A proline at the start of a short helix is the landmark of this site: a rigid, nonpolar knob on a surface otherwise crowded with aspartate and glutamate. The target is glycine cleavage system H protein, which carries reaction intermediates on a lipoyl group during glycine breakdown. The binder is a nanobody, a single antibody domain that makes its contacts here through three loops, CDR1, CDR2 and CDR3. Every structure described here is a computed model, and whether a swap helps, harms or leaves binding unchanged is likewise judged by computation, not by experiment.

Target, glycine cleavage system H protein: MVEIPEVLKYTKEHEWARVEDDIVIIGITDYAQDALGEIVYIELPSEGDEVTKGETFGAVESTKSVSDLYAPISGEVAEVNEALLDSPEAINEDPYGEGWMVKVKPYDPSELEDLMDSDEYTEFIEKQSEK

Starting nanobody: QVQLVESGGGLVQAGGSLRLSCVVSGSDIRNNLMGWYRQAPGKQRELVAAIVGSSITKYVDSVKGRFTISKDNAKKTVYLQMNSLKPEDTADYFCNLRMLLRKGEEVWGQGTQVTVSS

The two are predicted to dock like this:
């Protein structure tokens, strides 16, 4: 079924966050890429840009729609996956691996506590599908 | 079983320094939220400083520039370096571990007393 790794944190906007020492890696979930369909375009910030929790940091375009990307935490963009500019389908093929989007150096560790764990996200998407 | 043991408290004159240590057993501290809290008599326990990773830190305003939280993952130890101590810093200091990947899981140490005399 839908893959939801236990080692990640999640948002209600279907972004994932992986904490790796001093950086947080961000992408969209397997659920989100499946719902969006074939991704053909992505807009990402630049290294050195600031992102703010709950505000947009980019956008994805599929054959169906355009969706905003929302920052899971506030911080400074340390790295951007520029391969996605040429090959955005990596998001569909490997959302938790090659489909990573940005690496952020967070300002506030407490913002990570607010994110859903894998059990909470699983329950969240199950309740959404019942509607 | 996860246990946290604080040490390094004591009596110090205003303007002095202390270094608190919190040794963690039964868990890795690499990806957990580690924190120092304090409680003065008649007051509620408050966050002093928190850390995730090696340098993602937060401080309460009253200690910024004076206190530094750090950790050593190999020693499973979290530190609080307290400089320019004030009488208002007098409190019991507690180490705290919160699991990021399992919300609601939290462990406290027994505390260490810091007394700052004028």
């Amino acid at each position: 079924m839908v893959e939801i790794p236990e080692v990640l944190k999640y948002t209600k906007e279907h972004e994932w966050a992986r904490v790796e020492d001093d950086i947080v890696i961000i992408g969209i979930t397997d659920y989100a890429q499946d719902a969006l369909g074939e991704i053909v375009y992505i807009e990402l910030p630049s290294e050195g840009d600031e992102v703010t929790k709950g505000e947009t940091f980019g956008a994805v375009e599929s054959t169906k729609s355009v969706s905003d990307l929302y920052a899971p935490i506030s911080g400074e963009v340390a790295e951007v996956n520029e391969a996605l500019l040429d090959s955005p389908e990596a998001i569909n093929e490997d959302p938790y691996g090659e489909g990573w989007m940005v690496k952020v150096k967070p300002y506030d560790p407490s913002e990570l506590e607010d994110l859903m764990d894998s059990d909470e996200y699983t329950e969240f998407i199950e309740k959404q599908s019942e509607k | 079983q996860v246990q946290l043991v604080e040490s390094g408290g004591g009596l110090v004159q205003a303007g002095g320094s202390l270094r608190l240590s919190c040794v963690v057993s039964g868990s890795d501290i690499r990806n957990n939220l580690m924190g120092w809290y304090r409680q003065a008599p008649g007051k509620q326990r408050e966050l002093v400083a928190a850390i995730v990773g090696s340098s993602i830190t937060k401080y309460v305003d009253s200690v910024k520039g004076r206190f530094t939280i750090s950790k050593d993952n190999a020693k499973k130890t979290v530190y609080l370096q307290m400089n320019s101590l004030k009488p208002e810093d007098t409190a019991d200091y507690f180490c705290n571990l919160r699991m990021l990947l399992r919300k609601g899981e939290e462990v406290w140490g027994q505390g260490t007393q810091v007394t700052v005399s004028s």

Numbering runs sequentially along each chain as shown, not by an antibody scheme. The landmark is Pro109 of the target. In the starting model, the binder's Leu33, Val52, Ile56 and Lys58 all gather around it. To one side, the CDR2 residues Ser54 and Ser55 hydrogen-bond with the target's loop residues Asp21 and Asp22. To the other, CDR3 reaches Leu112 and the acidic residues Glu113 and Glu120. Each variant below is compared with the running best, which at first is the starting nanobody.

The first variant puts isoleucine in place of Ser55, in CDR2. Ser55 hydrogen-bonds to the target's Asp22 through both its backbone and its side chain. In the isoleucine variant, recognition of the target is predicted to be far poorer than in the running best, and the model finds no dependable placement for the new residue. Isoleucine is larger than serine and has no polar side-chain group to offer an aspartate, which probably explains the loss. Ser55 stays.

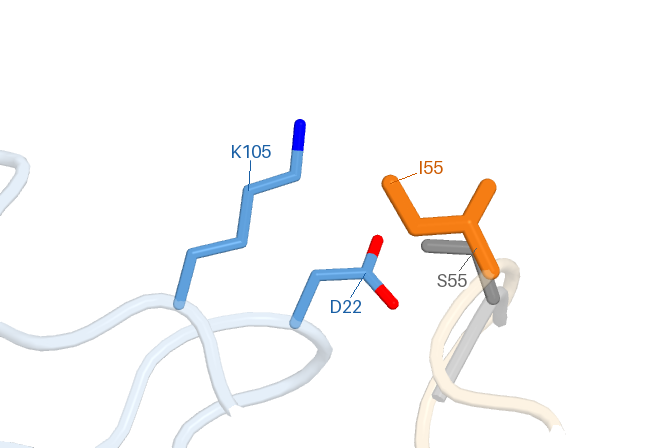
Isoleucine in place of Ser55, with the old side chain in gray, the new one in orange, and the target's Asp22 and Lys105 in blue. These views use one predicted model apiece and draw its polar contacts as dashes; the text goes by what most predictions agree on, which may be fewer bonds.

Next comes proline in place of Gly53, also in CDR2. Gly53 has no side chain and only grazes the target's Asp21 and Asp22. Honestly, the proline mutant looks like a large step backward in the predictions, with no trustworthy pose at this position. Proline is bulkier and stiffer than glycine, so the likely problem is a loop that can no longer follow its original path. Gly53 is kept.

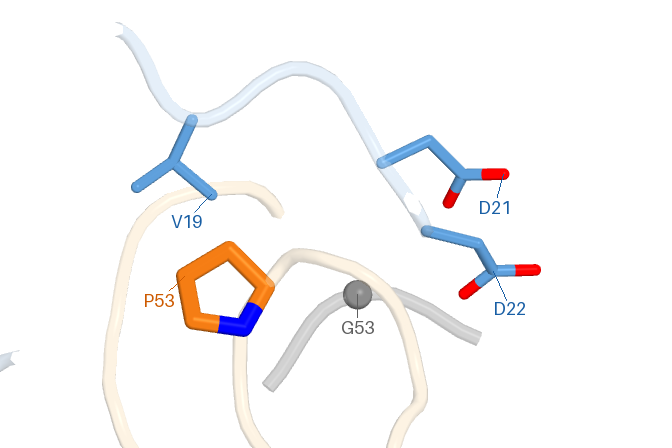
Proline in place of Gly53, laid onto the earlier design's pose, with the target's Val19, Asp21 and Asp22.

In CDR1, leucine now stands in place of Asn31, a polar residue at the margin of the interface with only slight contact to the target's Val19 and Asp21. Consider this swap, which is predicted to leave binding about where it was. Leu31 rests against Val19, and the binder's Arg30 gains a salt bridge with Asp21. Meanwhile, Ser54 gives up its side-chain hydrogen bond to Asp21 and its backbone bond to Asp22, keeping only a backbone-to-backbone bond with Asp21. The gains and losses plausibly cancel. The swap is not carried forward, so Asn31 remains.

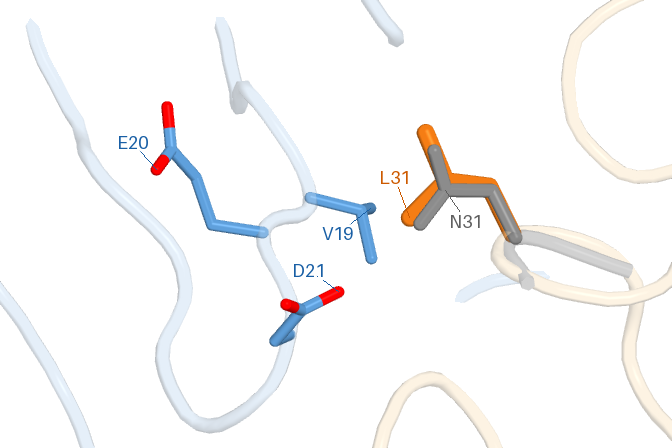
Leucine in place of Asn31, with the target's Val19, Glu20 and Asp21.

The next variant has arginine in place of Lys103, in CDR3. Lys103 lies along the target's Glu120 and forms a salt bridge with it, while its backbone hydrogen-bonds to Asp117. The binder with arginine should, by prediction, bind the target more avidly than the running best. Arg103 keeps all of those contacts and adds a side-chain hydrogen bond to the backbone of Glu113; elsewhere, Ser54 loses its side-chain bond to Asp22. Arginine keeps the positive charge and can hydrogen-bond to several partners at once, which may be the advantage. Arg103 is carried forward into the new running best.

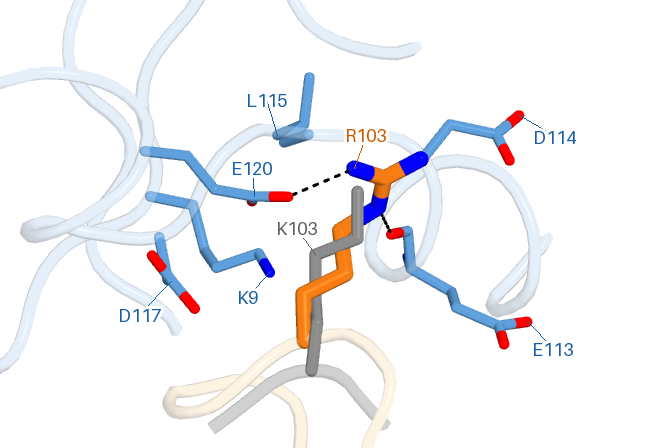
Arginine in place of Lys103, with the target's Lys9, Glu113, Asp114, Leu115, Asp117 and Glu120.

Tyrosine in place of Lys58 returns to CDR2. Lys58 lies against the target's Asp108 and Pro109 and makes a salt bridge with Asp108. Against the target, the tyrosine variant is expected to perform far worse than the running best, and its modelled position is not reliable. An aromatic ring could in principle suit a proline, but tyrosine brings no positive charge for Asp108, and that loss is the simplest explanation. Lys58 stays.

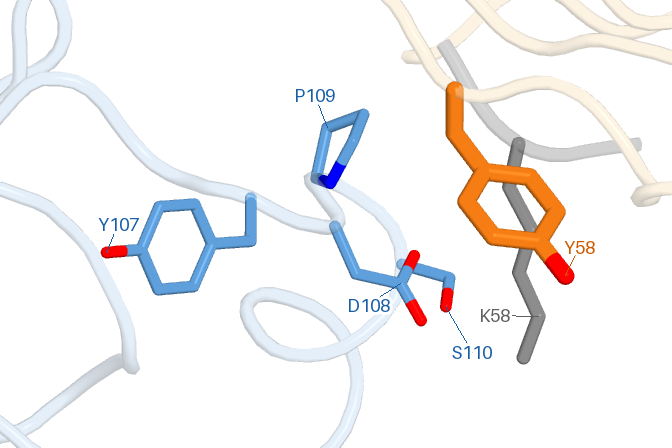
Tyrosine in place of Lys58, with the target's Tyr107, Asp108, Pro109 and Ser110.

Back in CDR3, tyrosine takes the place of Arg102. In the running best, this arginine makes only marginal contact with the target's Asp117. In the tyrosine variant, recognition is predicted to be much poorer than in the running best, and again no firm pose emerges. So slight a contact does not account for so large a drop. Losing a positive charge beside an acidic stretch of the target may contribute. Arg102 is retained.

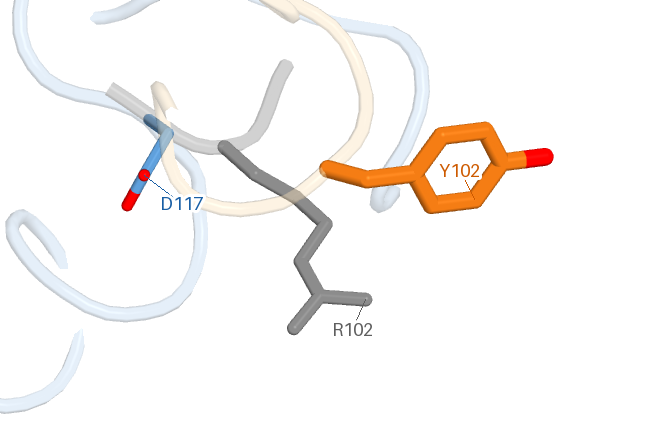
Tyrosine in place of Arg102, laid onto the earlier design's pose, with the target's Asp117.

Histidine in place of Arg103 revisits the position that now holds arginine, with its salt bridge to the target's Glu120, its side-chain bond to the backbone of Glu113 and its backbone bond to Asp117. Honestly, the histidine mutant looks like a large step backward by computation. His103 keeps both of those hydrogen bonds and stays against Glu120, but a hydrogen bond replaces the salt bridge. Ser54 regains a side-chain bond to Asp22, while Leu100 loses its contact with Glu113. Histidine is shorter than arginine and more weakly charged, so a weaker hold on Glu120 is the probable cause. Arg103 stays.

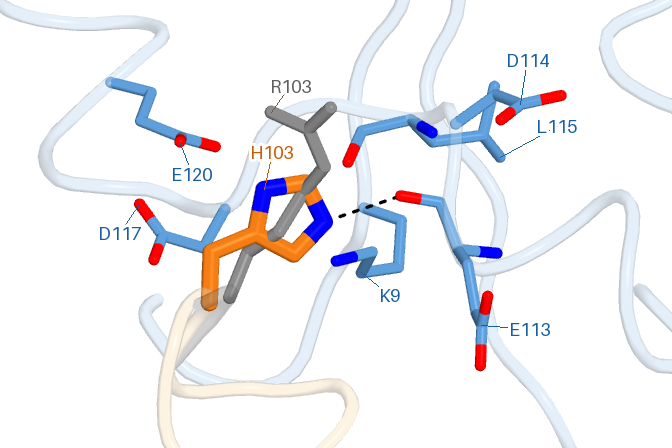
Histidine in place of Arg103, with the target's Lys9, Glu113, Asp114, Leu115, Asp117 and Glu120.

The same position then receives leucine in place of Arg103, set against the same contacts with Glu113, Asp117 and Glu120. Consider this swap, which is predicted to worsen binding severely; the model cannot place the variant with confidence. Leucine has neither charge nor hydrogen-bonding groups in its side chain, a poor match for an acidic surface. With histidine also falling short, a full positive charge appears to matter here. Arg103 remains.

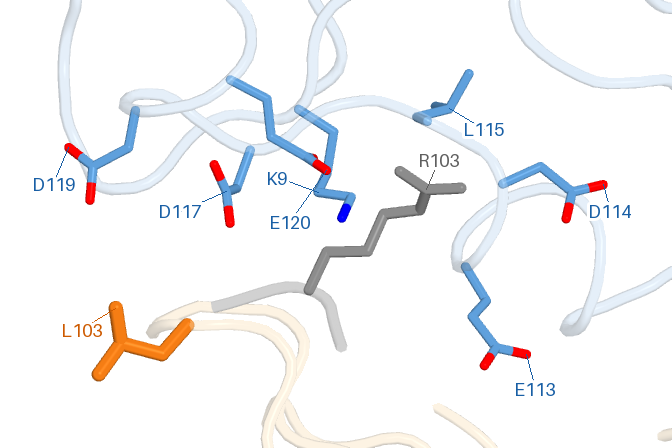
Leucine in place of Arg103, laid onto the earlier design's pose, with the target's Lys9, Glu113, Asp114, Leu115, Asp117, Asp119 and Glu120.

Leucine in place of Ile56 is a subtle CDR2 swap, since the two side chains have the same atoms in a different arrangement. Ile56 nestles against the target's Asp22, Pro106 and Pro109. The binder with leucine should, by prediction, bind the target far less avidly than the running best. Leu56 still meets both prolines and gains a backbone hydrogen bond to Asp22, but its side-chain contact with Asp22 is gone. Val52 newly touches Leu112, and Leu100 loses Glu113. The different branching probably fits this pocket less well, though the contacts alone do not explain so large a drop. Ile56 is kept.

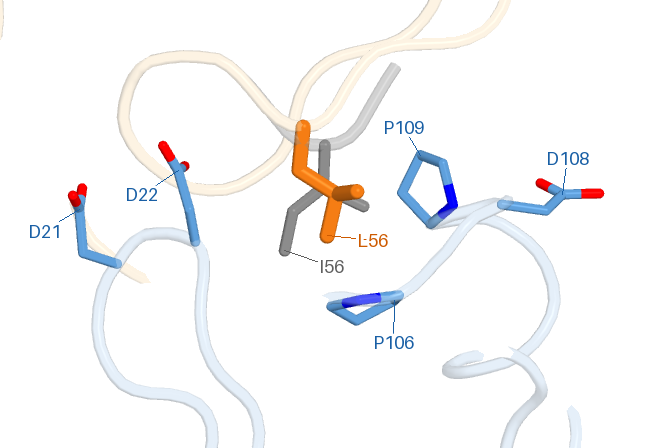
Leucine in place of Ile56, with the target's Asp21, Asp22, Pro106, Asp108 and Pro109.

Arginine in place of Gly53 sets a long, positive side chain where glycine lightly brushes the target's Asp21 and Asp22. Against the target, the arginine variant is predicted to perform far worse than the running best, with no convincing pose. Opposite charges might seem to invite a salt bridge, yet none is modelled with any confidence. As with proline, the added bulk is the likely obstacle. Gly53 stays.

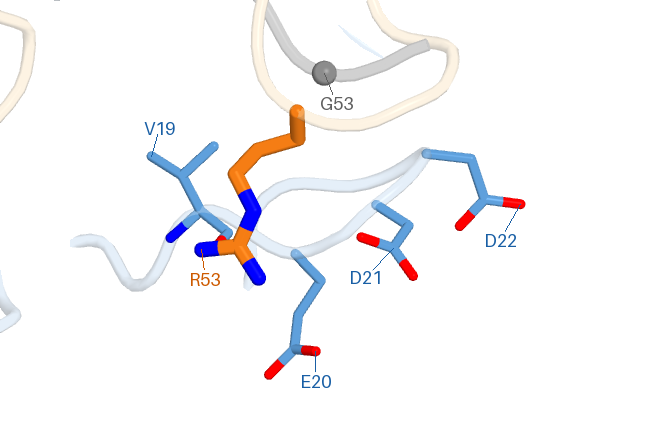
Arginine in place of Gly53, with the target's Val19, Glu20, Asp21 and Asp22.

Aspartate in place of Leu100 moves to the middle of CDR3. Leu100 lies against the target's Leu112 and Glu113, and its backbone hydrogen-bonds to Lys9. In the aspartate variant, recognition is predicted to be far poorer than in the running best, and the pose is unresolved. Aspartate gives Leu112 no nonpolar partner and brings a negative charge close to Glu113, so both effects may count against it. Leu100 remains.

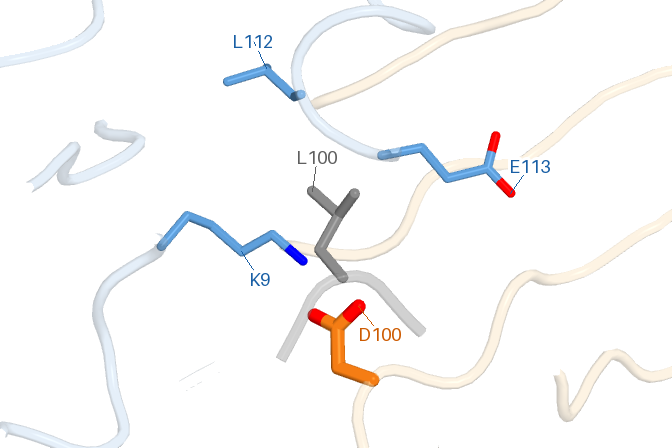
Aspartate in place of Leu100, laid onto the earlier design's pose, with the target's Lys9, Leu112 and Glu113.

In CDR1, lysine comes in place of Leu33, which touches the target's Pro109 and Glu113. Honestly, the lysine mutant looks like a large step backward in the predictions, and the model does not settle on a dependable arrangement. Lysine could be attracted to Glu113, but it puts a charge beside the nonpolar Pro109, and that mismatch is the likelier reason. Leu33 is retained.

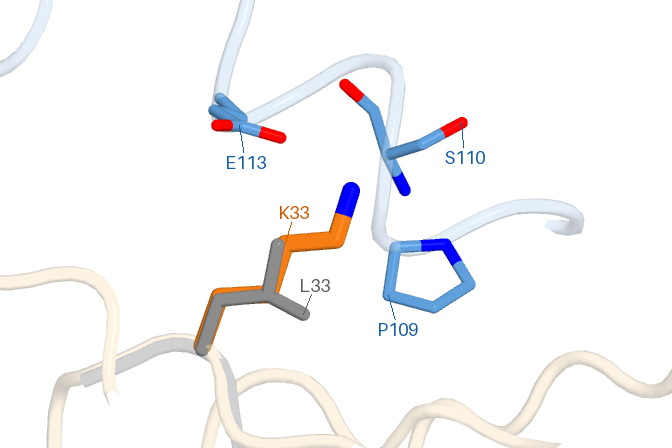
Lysine in place of Leu33, laid onto the earlier design's pose, with the target's Pro109, Ser110 and Glu113.

Asparagine in place of Ser55 tries a polar residue at the position where serine hydrogen-bonds to the target's Asp22 through backbone and side chain. Consider this swap, which is predicted to worsen binding, plainly but not drastically. Asn55 sits near Asp22 without forming either hydrogen bond. Polarity alone is evidently not enough in the model; like isoleucine, asparagine is larger than serine, and size may be what the two share. Ser55 stays.

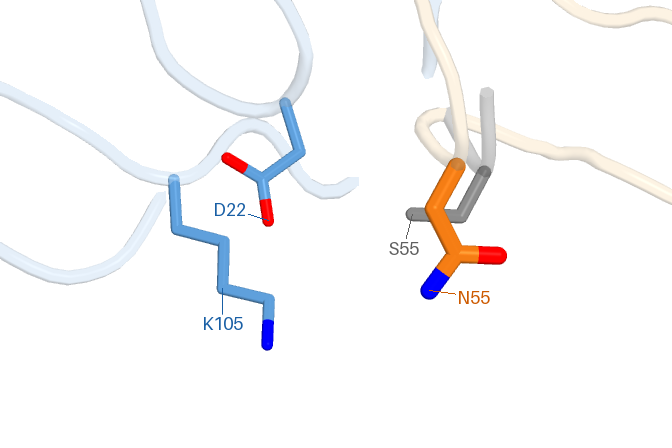
Asparagine in place of Ser55, with the target's Asp22 and Lys105.

Isoleucine in place of Leu100 keeps the side chain nonpolar where leucine meets the target's Leu112 and Glu113. The binder with isoleucine should, by prediction, bind the target far less avidly than the running best. Ile100 keeps its backbone bond to Lys9 and its contact with Leu112, but trades Glu113 for the side chain of Lys9; Ser54 also gains a side-chain bond to Asp22. Nonpolar character is preserved, so the difference in shape is the likely culprit. Leu100 remains.

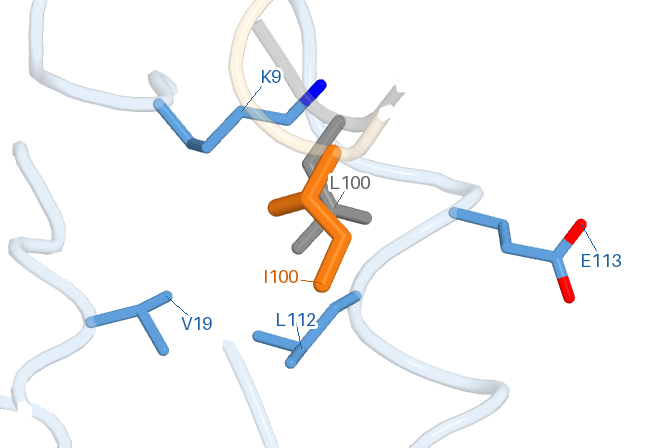
Isoleucine in place of Leu100, with the target's Lys9, Val19, Leu112 and Glu113.

Phenylalanine in place of Leu100 tests a larger, aromatic side chain against the same Leu112 and Glu113, with the backbone bond to Lys9 again at stake. Against the target, the phenylalanine variant is expected to perform far worse than the running best, and no reliable pose results. It is nonpolar, as leucine is, so its greater size is the probable difficulty. Leu100 is kept.

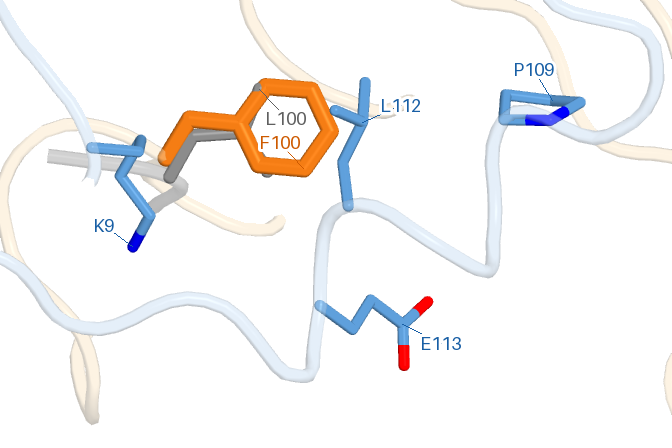
Phenylalanine in place of Leu100, with the target's Lys9, Pro109, Leu112 and Glu113.

Serine in place of Thr57, in CDR2, removes a single methyl group from a residue that lightly meets the target's Tyr107 and Pro109. In the serine variant, recognition is predicted to be far poorer than in the running best. Yet Ser57 makes the same light contacts, and nothing else at the interface is seen to change. The contacts do not explain this result. Thr57 stays.

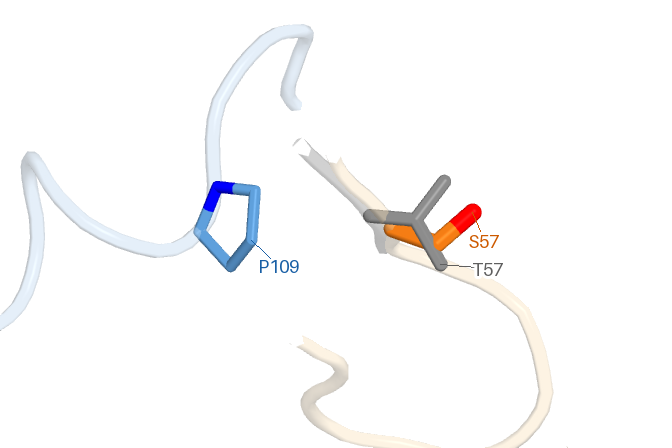
Serine in place of Thr57, with the target's Pro109.

Lysine in place of Gly53 brings another long, positive side chain to the glycine beside the target's Asp21 and Asp22. Honestly, the lysine mutant looks like a large step backward by prediction, without a pose to rely on. Proline, arginine and lysine share no charge, but each is bulkier than glycine, which points to a lack of room or a need for flexibility. Gly53 remains.

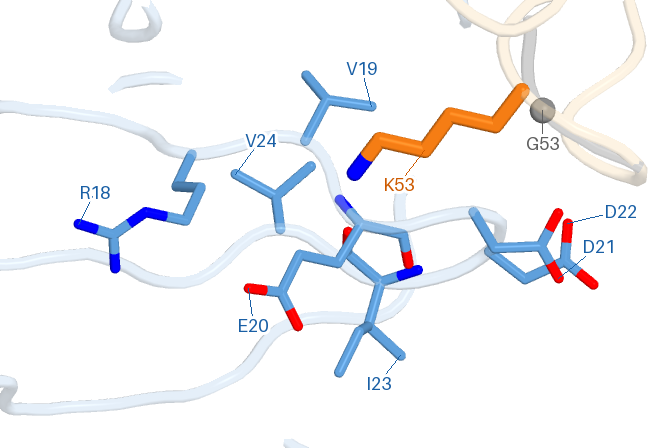
Lysine in place of Gly53, laid onto the earlier design's pose, with the target's Arg18, Val19, Glu20, Asp21, Asp22, Ile23 and Val24.

Histidine in place of Ser54 changes the neighboring CDR2 residue. In the running best, the backbone of Ser54 hydrogen-bonds to the target's Asp21 and Asp22, and its side chain bonds to Asp21. Consider this swap, which is predicted to improve binding. His54 keeps only the backbone bond to Asp22, so the gain does not come from new contacts of its own. Elsewhere, Val52 reaches Leu112, and Leu101 settles against Leu8 and Lys9. This broader nonpolar contact may outweigh the lost hydrogen bonds. His54 is carried forward.

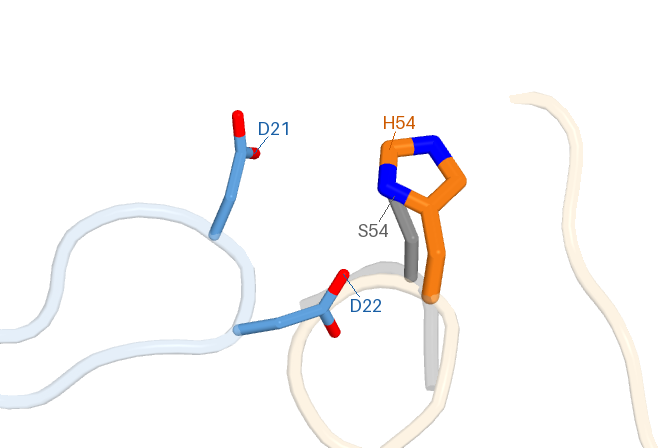
Histidine in place of Ser54, with the target's Asp21 and Asp22.

The overall best is therefore the starting nanobody with arginine in place of Lys103 and histidine in place of Ser54. It is predicted to bind far better than the starting design, and its modelled interface is a confident one.

Final nanobody: QVQLVESGGGLVQAGGSLRLSCVVSGSDIRNNLMGWYRQAPGKQRELVAAIVGHSITKYVDSVKGRFTISKDNAKKTVYLQMNSLKPEDTADYFCNLRMLLRRGEEVWGQGTQVTVSS

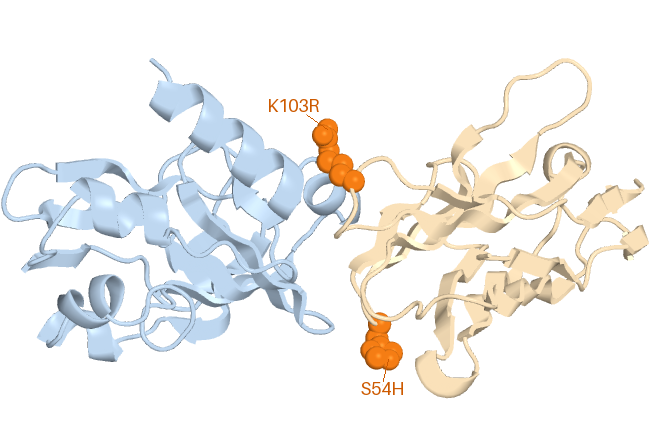
The whole final complex, with the target in pale blue, the binder in pale orange, and the side chains that differ from the start as orange spheres.

What this target wants, as far as the predictions show, is a nonpolar center with positive charges around it. Around Pro109 and Leu112, they favor leucine at positions 33 and 100 and isoleucine at 56. Shape seems to count as much as greasiness, since even swaps between leucine and isoleucine are costly at 56 and 100. Charged residues look unwelcome at 33 and 100.

Around that center, the acidic residues call for positive side chains: Lys58 for Asp108, and arginine at 103 for Glu120 and the backbone of Glu113. At 103, arginine is favored over lysine, and both over a weakly charged or nonpolar residue, although histidine and leucine were compared only with arginine. Arg102 also seems worth keeping, for reasons its contacts leave unclear. Arg98, which forms a salt bridge with Glu113, was never varied, nor were Val52 and Leu101, so their importance is inferred from the model alone.

Beside Asp21 and Asp22, the advice is restraint. The predictions favor bare glycine at 53 and small serine at 55, and positive charge does not rescue a bulky residue at 53. Position 54 is more accommodating, with histidine preferred to serine, while position 31 tolerates leucine without benefit. Thr57 is best left alone, though the model does not show why.